The target was a periplasmic divalent cation tolerance protein from Pseudomonadota.

Target sequence: MHSQYIQLQVTVNDRKLAEQLIRALLQKRLIACGQCLPKMDSYYQWQGKIAIDEEYLLLLKTRRQHYQAAEQMIIKHHPYETPEIIATDIAVGHKAYLTWIQDET

Starting antibody Fv (chains H: and L:, each numbered sequentially; target residues unprefixed): VH: EVQLVESGGGLVQPGGSLRLSCAASGFTVDKLSIHWVRQAPGKGLEWVAYIKPKYGVTSYADSVKGRFTISADTSKNTAYLQMNSLRAEDTAVYYCARPGGGRKPELAYWGQGTLVTVSS VL: DIQMTQSPSSLSASVGDRVTITCRASQSIGNNLAWYQQKPGKAPKLLIYSASYLQSGVPSRFSGSRSGTDFTLTISSLQPEDFATYYCQQSVYISGTFGQGTKVEIK

Co-folded model of the target and the binder:
Amino acid sequence: MHSQYIQLQVTVNDRKLAEQLIRALLQKRLIACGQCLPKMDSYYQWQGKIAIDEEYLLLLKTRRQHYQAAEQMIIKHHPYETPEIIATDIAVGHKAYLTWIQDET
Amino acid sequence: EVQLVESGGGLVQPGGSLRLSCAASGFTVDKLSIHWVRQAPGKGLEWVAYIKPKYGVTSYADSVKGRFTISADTSKNTAYLQMNSLRAEDTAVYYCARPGGGRKPELAYWGQGTLVTVSS
Amino acid sequence: DIQMTQSPSSLSASVGDRVTITCRASQSIGNNLAWYQQKPGKAPKLLIYSASYLQSGVPSRFSGSRSGTDFTLTISSLQPEDFATYYCQQSVYISGTFGQGTKVEIK
């Protein structure tokens, strides 16, 4: 069972890049809303070692039908070879807010 | 062993065209981005273009937009830089390079470069 | 655009010297900075990624550090093979801007 509405979770390495990406996605109406969370430490495996990087998490609200186009735009501007781009279903939500996501995408 | 080998450089007149090749071994170009970086004689490094072949996405420096086209042929494991409307300021050694992968965007692997000279 | 300003443009040093090269970013870039070494007629070689991590195969006499938007490459005891030009590069955007380079010459 798949919701029409999704939240994308995207990690980037820089706050200004995050802002530029959110603005580009909004201008193309591929998302209705984007939040950039504060700087965080990301821990991950790299060449047999644990790497620690400063990163930013983006939360992007959109419709499922826009996922592929949003992913393409994110990949185009993302410096990582393997960026974190994942989506979760919005199982329930305030109807007016969900309608607004539809209207703005 | 990861290797990148550039070819196709040479002498060309202003307004002319040239196609550079970047032959890859030890990895599949489809899975990773390929970048072109150039260096004018006695000058520093300048990023030129990239391609992510798996996704068909490309980007170019403002100095070459509309004149240069980057592409890849995954069956030959090779990336190309088509250079049109060449100018004297395009004279440089052209390197192809790729990142280390994953979340590391820094260019870990470089070819030895190919010289392009744009002169009357 | 992020501008990367290296200093000095060149320096002369002797084998065994401690060498320090700096790179300043025009805006915050976190730890998204690489250092490259380039010898005449050769391709650049990645030395340091993420501001302070040594690339595989790079001697431990090289180190990188960050203070705000100022980045430092240090060679603790200069060796004959270290005479080269060094470049920093921001790794925030795909179109990563390079510094103008610092040439390390034999005194």
């Amino acid at each position: 069972m798949h919701s029409q509405y999704i939240q994308l979770q995207v990690t980037v390495n820089d706050r200004k890049l995050a802002e530029q990406l959110i603005r580009a996605l909004l201008q193309k109406r591929l998302i209705a809303c984007g939040q950039c969370l504060p700087k965080m430490d990301s821990y991950y495996q790299w060449q047999g070692k644990i790497a620690i990087d400063e990163e930013y998490l983006l939360l992007l609200k959109t419709r499922r039908q826009h996922y592929q186009a949003a992913e393409q735009m994110i990949i185009k501007h993302h410096p990582y070879e393997t960026p974190e781009i994942i989506a979760t279903d919005i199982a329930v939500g305030h109807k007016a807010y969900l309608t607004w996501i539809q209207d703005e995408t | 062993e990861v290797q990148l080998v550039e070819s196709g450089g040479g002498l060309v007149q202003p307004g002319g065209s040239l196609r550079l090749s970047c032959a890859a071994s030890g990895f599949t170009v489809d899975k990773l981005s390929i970048h072109w970086v150039r260096q004018a004689p006695g000058k520093g490094l300048e990023w030129v273009a990239y391609i992510k072949p798996k996704y068909g996405v490309t980007s170019y420096a403002d100095s070459v937009k509309g004149r240069f086209t980057i592409s890849a042929d995954t069956s030959k494991n090779t990336a190309y830089l088509q250079m049109n409307s060449l100018r004297a300021e395009d004279t440089a050694v052209y390197y192809c390079a790729r990142p280390g992968g994953g979340r590391k965007p820094e260019l870990a692997y470089w070819g030895q470069g190919t010289l392009v000279t744009v002169s009357s | 655009d992020i501008q990367m300003t290296q200093s000095p443009s060149s320096l002369s040093a002797s084998v065994g010297d401690r060498v320090t090269i700096t790179c300043r970013a025009s805006q915050s870039i976190g730890n998204n900075l690489a250092w490259y070494q380039q010898k005449p007629g050769k391709a650049p070689k990645l030395l340091i990624y993420s501001a302070s991590y040594l690339q595989s195969g790079v001697p431990s006499r090289f180190s990188g550090s960050r203070s705000g938007t100022d980045f430092t490459l240090t060679i603790s005891s200069l060796q004959p093979e270290d005479f080269a030009t060094y470049y920093c590069q921001q790794s925030v955007y795909i179109s990563g801007t390079f510094g103008q380079g610092t040439k390390v010459e034999i005194k």

The structures and the effect of every change were computed, not measured.

## Trial 1

L:Gly30 to Thr came with L:Tyr93 to Phe. The glycine had grazed Glu54; the tyrosine had packed against Leu17 and Gln20, hydrogen-bonding to the latter. Binding was expected to increase over the starting design, and this became the running best. L:Thr30 hydrogen-bonded to Asp14 and packed against Glu54, while L:Phe93 traded its predecessor's hydrogen bond for added packing on Lys16. Either could have helped.

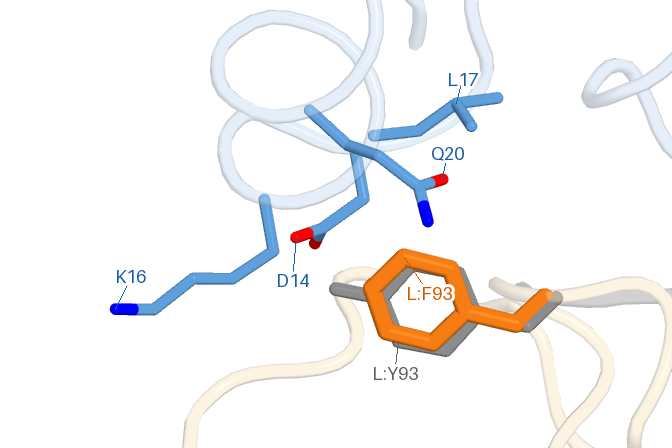
L:Tyr93 to Phe beside Lys16, Leu17 and Gln20, with the old side chain gray, the new orange and target residues blue. Dashes in these pictures mark polar contacts in a single prediction; some don't hold up in repeat predictions, and the text doesn't count them.

## Trial 2

H:Arg103 to Asn, L:Thr30 to Gln and L:Ser50 to Arg came together. The arginine had packed against Tyr44 and Tyr80 and paired with Glu55, the threonine had bonded to Asp14, and the serine had brushed Asp53. They left predicted binding about as it was and were not kept. H:Asn103 hydrogen-bonded to Tyr44, Asp53 and Glu55, and L:Arg50 paired with Asp53, perhaps offsetting the Asp14 bonds lost as L:Gln30 settled against Tyr56.

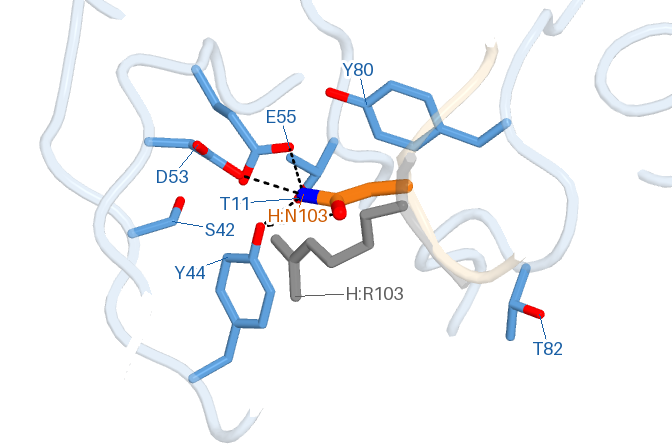
H:Arg103 to Asn among Tyr44, Asp53, Glu55 and Tyr80.

## Trial 3

L:Thr30 to Ile replaced the hydrogen-bonding partner of Asp14. The variant was predicted to perform far worse than the running best. Isoleucine packed against Glu54 and Tyr56, but the Asp14 bonds disappeared, as did the salt bridge from L:Arg66 to Glu54. This acidic patch probably preferred a polar neighbor.

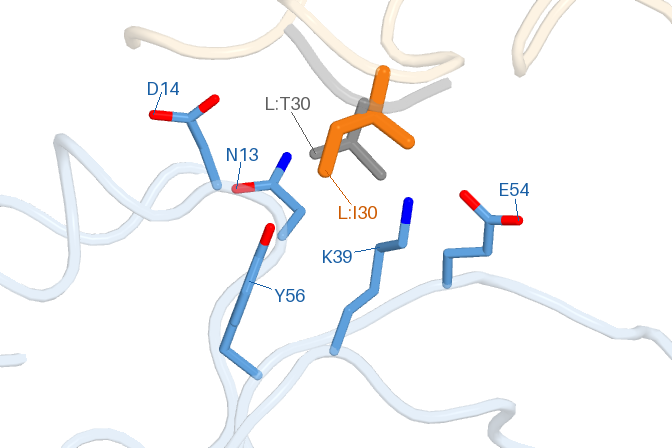
L:Thr30 to Ile near Asp14, Glu54 and Tyr56.

## Trial 4

H:Pro105 to Leu accompanied L:Ile94 to Ala. The proline had rested on Pro79 and Tyr80, the isoleucine on His77, His78 and Pro79. With both in place, modelled binding was much weaker. Leucine kept the proline's contacts, but alanine scarcely reached Pro79, making lost packing at L:94 the likelier cause.

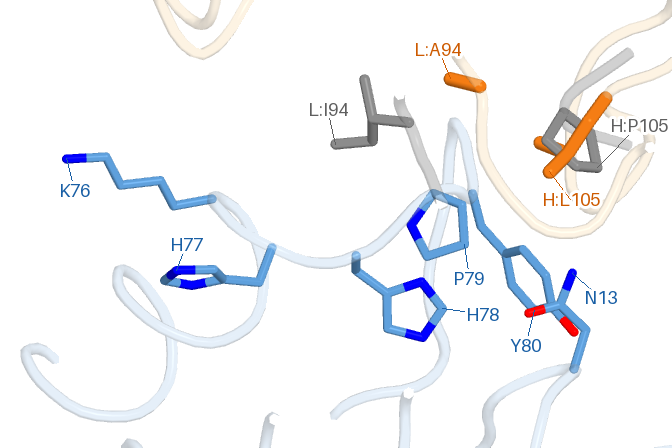
H:Pro105 to Leu and L:Ile94 to Ala around His77, His78, Pro79 and Tyr80.

## Trial 5

H:Tyr55 to Phe and L:Phe93 to Trp altered aromatics lying against Ile75 and against Lys16, Leu17 and Gln20, respectively. Binding was expected to fall sharply. H:Phe55 preserved the tyrosine's contacts, whereas L:Trp93 lost Lys16 and L:Thr30 let go of Asp14 and Glu54. The larger ring may have displaced the light chain loops.

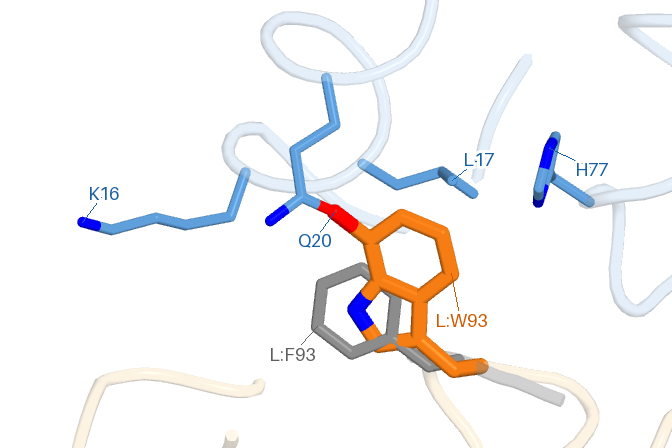
L:Phe93 to Trp beside Lys16, Leu17 and Gln20.

## Trial 6

L:Ser91 to Thr added a methyl group to a residue whose backbone hydrogen-bonded to Asn13. This boosted predicted binding and entered the running best. The contacts were unchanged and offered no explanation, though the branched side chain might have steadied the loop.

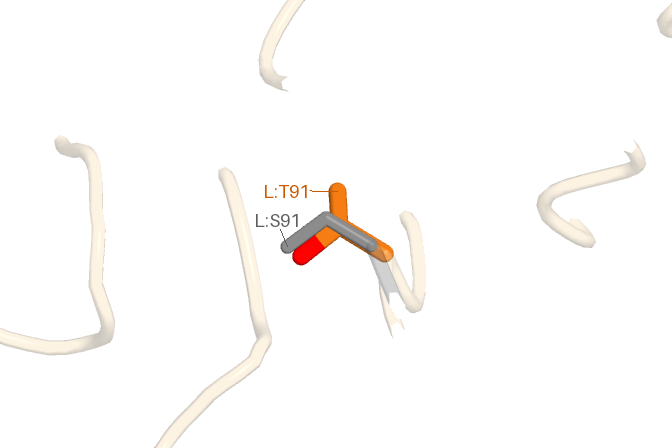
L:Ser91 to Thr, with no target residue near enough to draw.

## Trial 7

The changes were H:Leu32 to Ile, H:Gly100 to Leu and H:Arg103 to Lys. The leucine had packed against Glu81, the glycine had grazed Trp46, and the arginine had met Tyr44, Tyr80, Glu55 and Glu84. The variant was predicted to outperform the running best and replaced it. H:Ile32 and H:Lys103 retained those contacts except Glu84. H:Leu100 packed against Trp46, which also gained packing and a hydrogen bond from L:Tyr49. Burying the indole plausibly helped, although no change was tested alone.

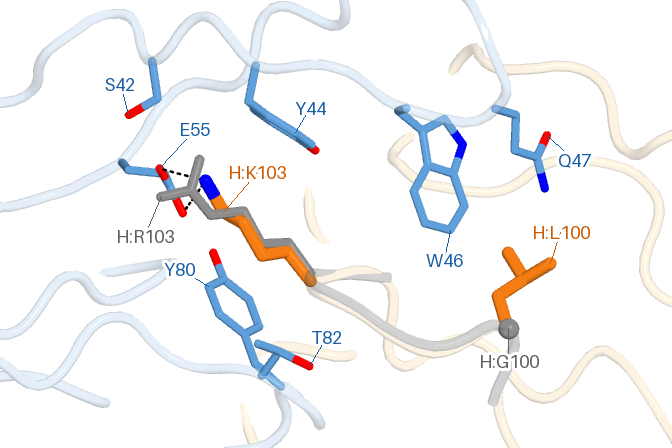
H:Arg103 to Lys and H:Gly100 to Leu near Tyr44, Trp46, Glu55 and Tyr80.

## Trial 8

H:Gly102 to Ser joined L:Thr30 to Tyr and L:Phe93 to Leu. The glycine had made backbone hydrogen bonds with Glu81 and Thr82, the threonine had held Asp14, and the phenylalanine had covered Lys16, Leu17 and Gln20. With these changes, computed binding was far weaker than for the running best. Serine kept the backbone bonds, but L:Tyr30 only skimmed Glu54 and L:Leu93 only Gln20, pointing toward the light chain.

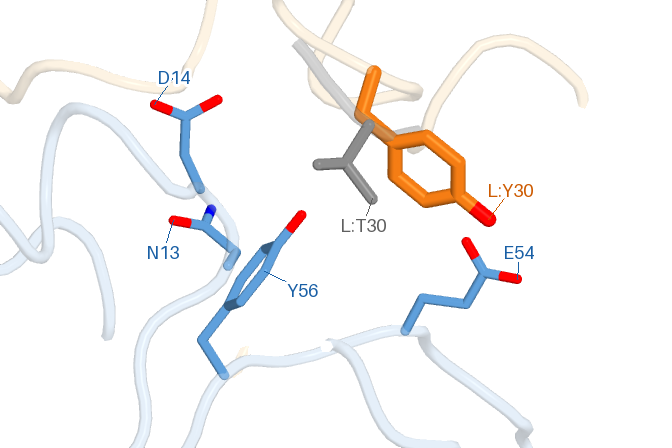
L:Thr30 to Tyr near Asp14, Glu54 and Tyr56.

## Trial 9

H:Tyr55 to Gly, H:Gly102 to Ile and L:Tyr53 to Gln changed residues that had, in turn, packed against Ile75, bonded to Glu81 and Thr82, and bonded to the Ile52 backbone. Binding was expected to decrease. H:Ile102 kept its backbone bonds and reached Trp46, but neither tyrosine's replacement held the target. Uncovering hydrophobic Ile75 may have been costly.

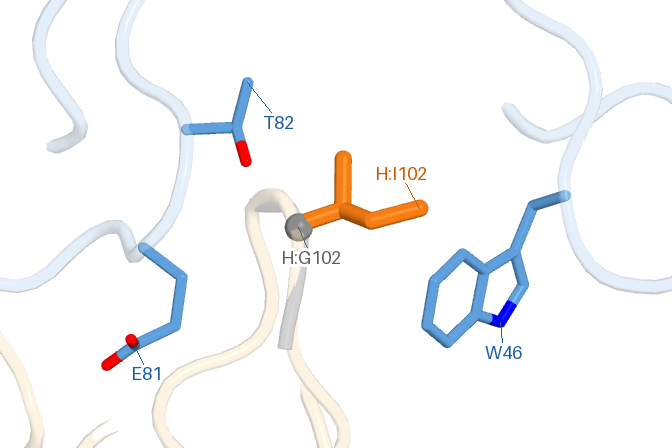
H:Gly102 to Ile beside Trp46, Glu81 and Thr82.

## Trial 10

L:Tyr49 to Phe removed a hydroxyl bonded to Trp46, and L:Ile94 to Pro replaced the side chain on His77, His78 and Pro79. The pair greatly reduced predicted binding. Phenylalanine hardly met Trp46, and proline merely brushed His77. Proline may also have bent its loop, since L:Val92 lost its backbone bond to Asn13.

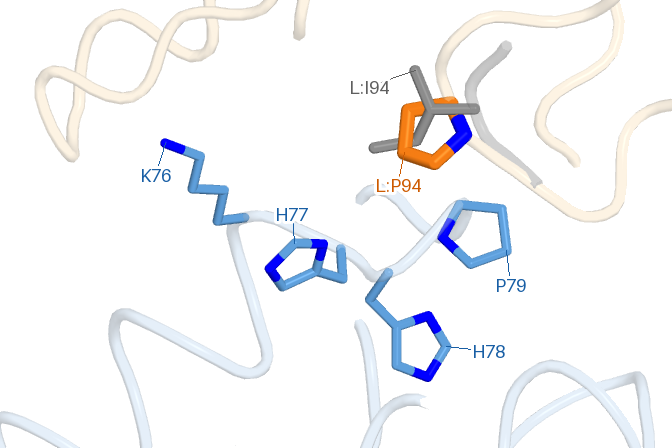
L:Ile94 to Pro by His77, His78 and Pro79.

## Trial 11

L:Asn32 to Gln, L:Tyr53 to Val and L:Ile94 to Ser changed the partners of Asn13, Ile52 and the His77–Pro79 stretch, respectively. The variant fared far worse than the running best in the prediction. Glutamine still bonded to Asn13, though no longer to its backbone, and valine made no lasting contact. Serine hydrogen-bonded to the His78 backbone, probably a poor exchange for isoleucine's packing.

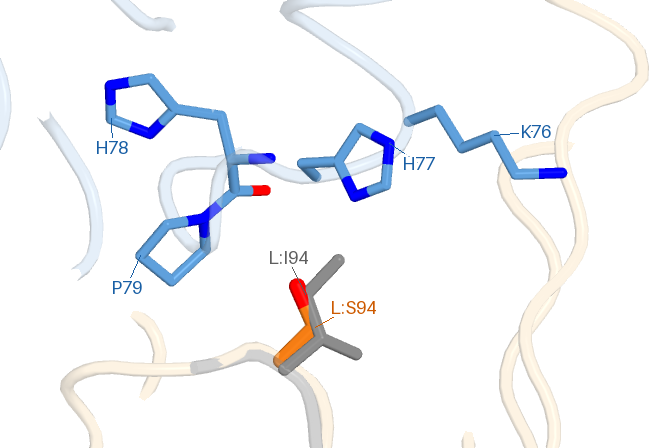
L:Ile94 to Ser by His77, His78 and Pro79.

## Trial 12

H:Tyr55 to Thr, H:Lys103 to Tyr and L:Ile94 to Thr came together. The old residues had respectively covered Ile75, paired with Glu55 while touching Tyr44 and Tyr80, and spanned His77 to Pro79. With all three in place, modelled binding was much weaker. H:Tyr103 added packing on Thr82 but lost the salt bridge, H:Thr55 only grazed Gln72 and Ile75, and L:Thr94 held just Pro79. Any of these losses could have mattered.

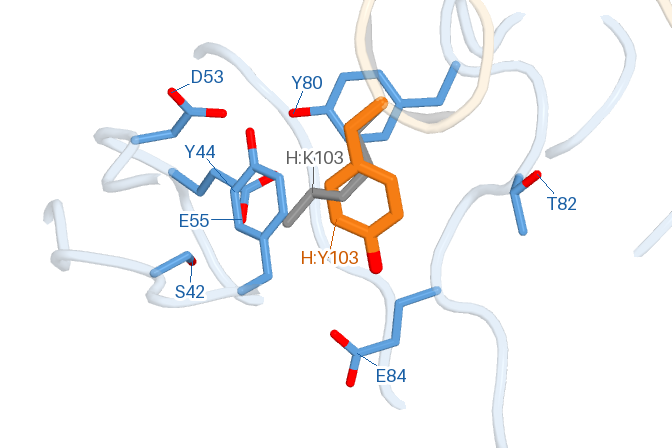
H:Lys103 to Tyr among Tyr44, Glu55, Tyr80 and Thr82.

## Trial 13

L:Tyr53 to Thr replaced the residue hydrogen-bonded to the Ile52 backbone. Binding was expected to stay about level, and the running best stood. Threonine made no steady contact, while L:Gln27 gained a bond to Lys16. The Ile52 bond thus seemed dispensable, suggesting that other changes drove the losses in trials 9 and 11.

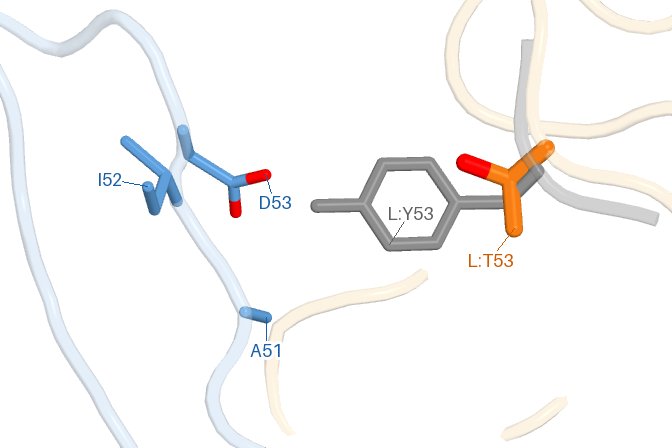
L:Tyr53 to Thr near Ala51, Ile52 and Asp53.

## Trial 14

H:Leu100 to Pro, H:Lys104 to Val and L:Tyr49 to Ala all altered residues touching Trp46; the lysine had also hydrogen-bonded to Tyr44 and paired with Asp53. Together they cut predicted binding steeply. Of the three, only valine still touched Trp46, and it could make neither polar interaction. Stripping the indole's neighbors and removing the charge probably both hurt.

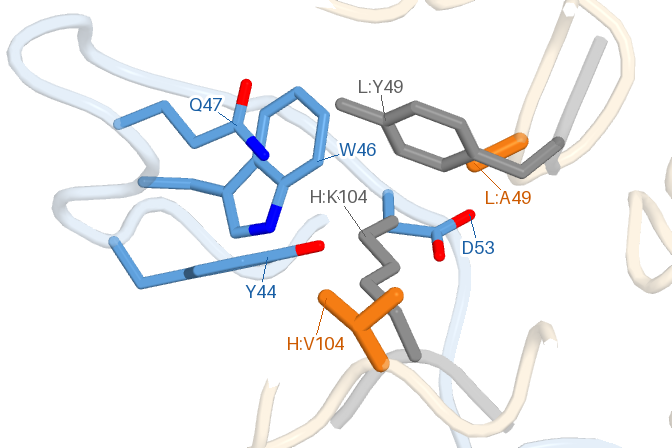
H:Lys104 to Val and L:Tyr49 to Ala around Tyr44, Trp46 and Asp53.

## Trial 15

H:Tyr50 to Glu came with L:Asn32 to Ile and L:Thr91 to Tyr. The tyrosine had hydrogen-bonded to the Lys76 backbone, the other two to Asn13. The variant was predicted to perform far worse than the running best. All those bonds vanished, leaving L:Ile32 packed on Asn13 and Tyr80 and L:Tyr91 brushing Pro79. H:Glu50 sat near Glu81, likely adding repulsion.

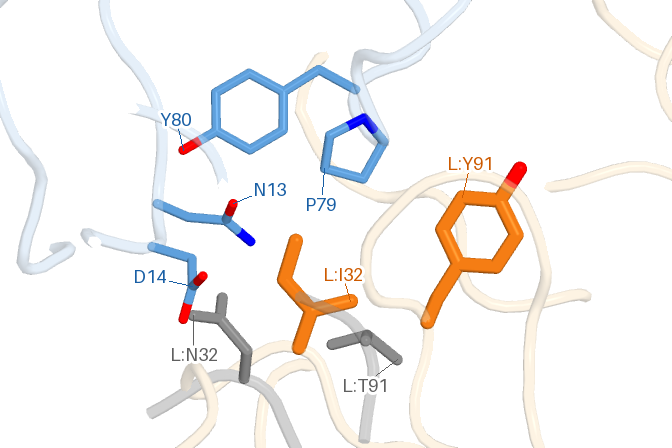
L:Asn32 to Ile and L:Thr91 to Tyr near Asn13, Pro79 and Tyr80.

## Trial 16

H:Leu100 to Ala, L:Phe93 to Gln and L:Ile94 to Met replaced residues packed, respectively, on Trp46, the Lys16–Gln20 helix and His77 to Pro79. With these in place, computed binding was far weaker. Alanine only skimmed Trp46 and Gln47, glutamine lost the helix, and methionine retained just His77. Even at L:94, hydrophobicity alone seemed unable to supply the fit.

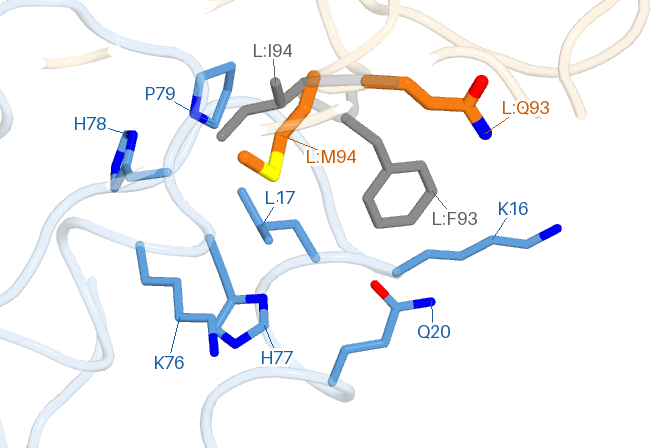
L:Ile94 to Met and L:Phe93 to Gln near Leu17, Gln20, His77 and Pro79.

## Trial 17

H:Ser33 to Tyr enlarged a residue that had hydrogen-bonded to Glu81 through both backbone and side chain. Binding was expected to drop heavily. Tyrosine lost those bonds and only brushed His78, Pro79 and Tyr80, while H:Pro99 came away from Glu81. The ring was probably too bulky for the site.

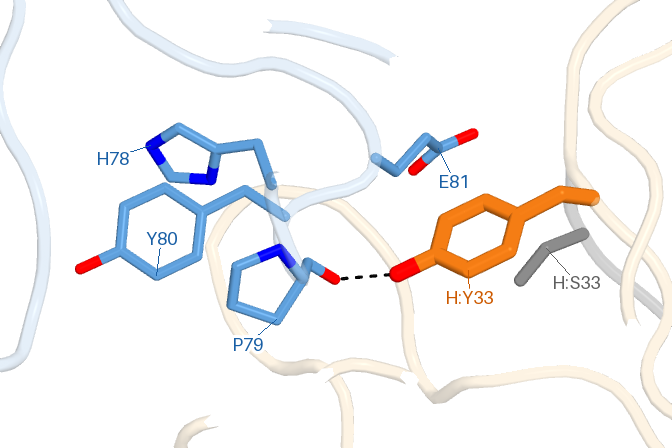
H:Ser33 to Tyr by His78, Pro79, Tyr80 and Glu81.

## The final design

The best design came from trial 7 and carried H:Ile32, H:Leu100, H:Lys103, L:Thr30, L:Thr91 and L:Phe93. It was predicted to bind far better than the start, with a confidently modelled interface.

Final sequence: VH: EVQLVESGGGLVQPGGSLRLSCAASGFTVDKISIHWVRQAPGKGLEWVAYIKPKYGVTSYADSVKGRFTISADTSKNTAYLQMNSLRAEDTAVYYCARPLGGKKPELAYWGQGTLVTVSS VL: DIQMTQSPSSLSASVGDRVTITCRASQSITNNLAWYQQKPGKAPKLLIYSASYLQSGVPSRFSGSRSGTDFTLTISSLQPEDFATYYCQQTVFISGTFGQGTKVEIK

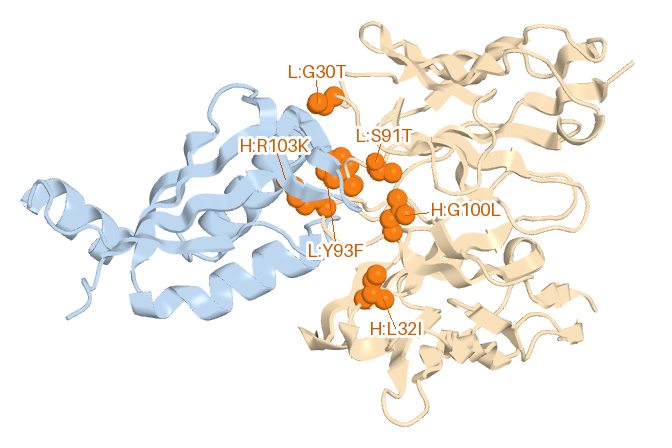
The final complex, target pale blue and binder pale orange, with side chains differing from the start as orange spheres.

## What the target wanted

The clearest predicted preferences, from single changes, were a small polar residue at H:33 facing Glu81, threonine over isoleucine at L:30 beside Asp14, and threonine over serine at L:91.

Combined changes gave less certain guidance. The predictions favored enclosing Trp46 with H:Leu100 and L:Tyr49, and meeting Glu55 and Asp53 with positive or hydrogen-bonding side chains at H:103 and H:104. They also favored phenylalanine at L:93 against the Leu17 helix, an aromatic at H:55 over Ile75, asparagine at L:32 for Asn13, and isoleucine at L:94 across His77 to Pro79; every variant replacing that isoleucine fared far worse.

L:53 appeared tolerant. The things to avoid were bulk at H:33, large hydrophobic residues at L:30, negative charge near Glu81, and smaller side chains where the hydrophobic contacts were made.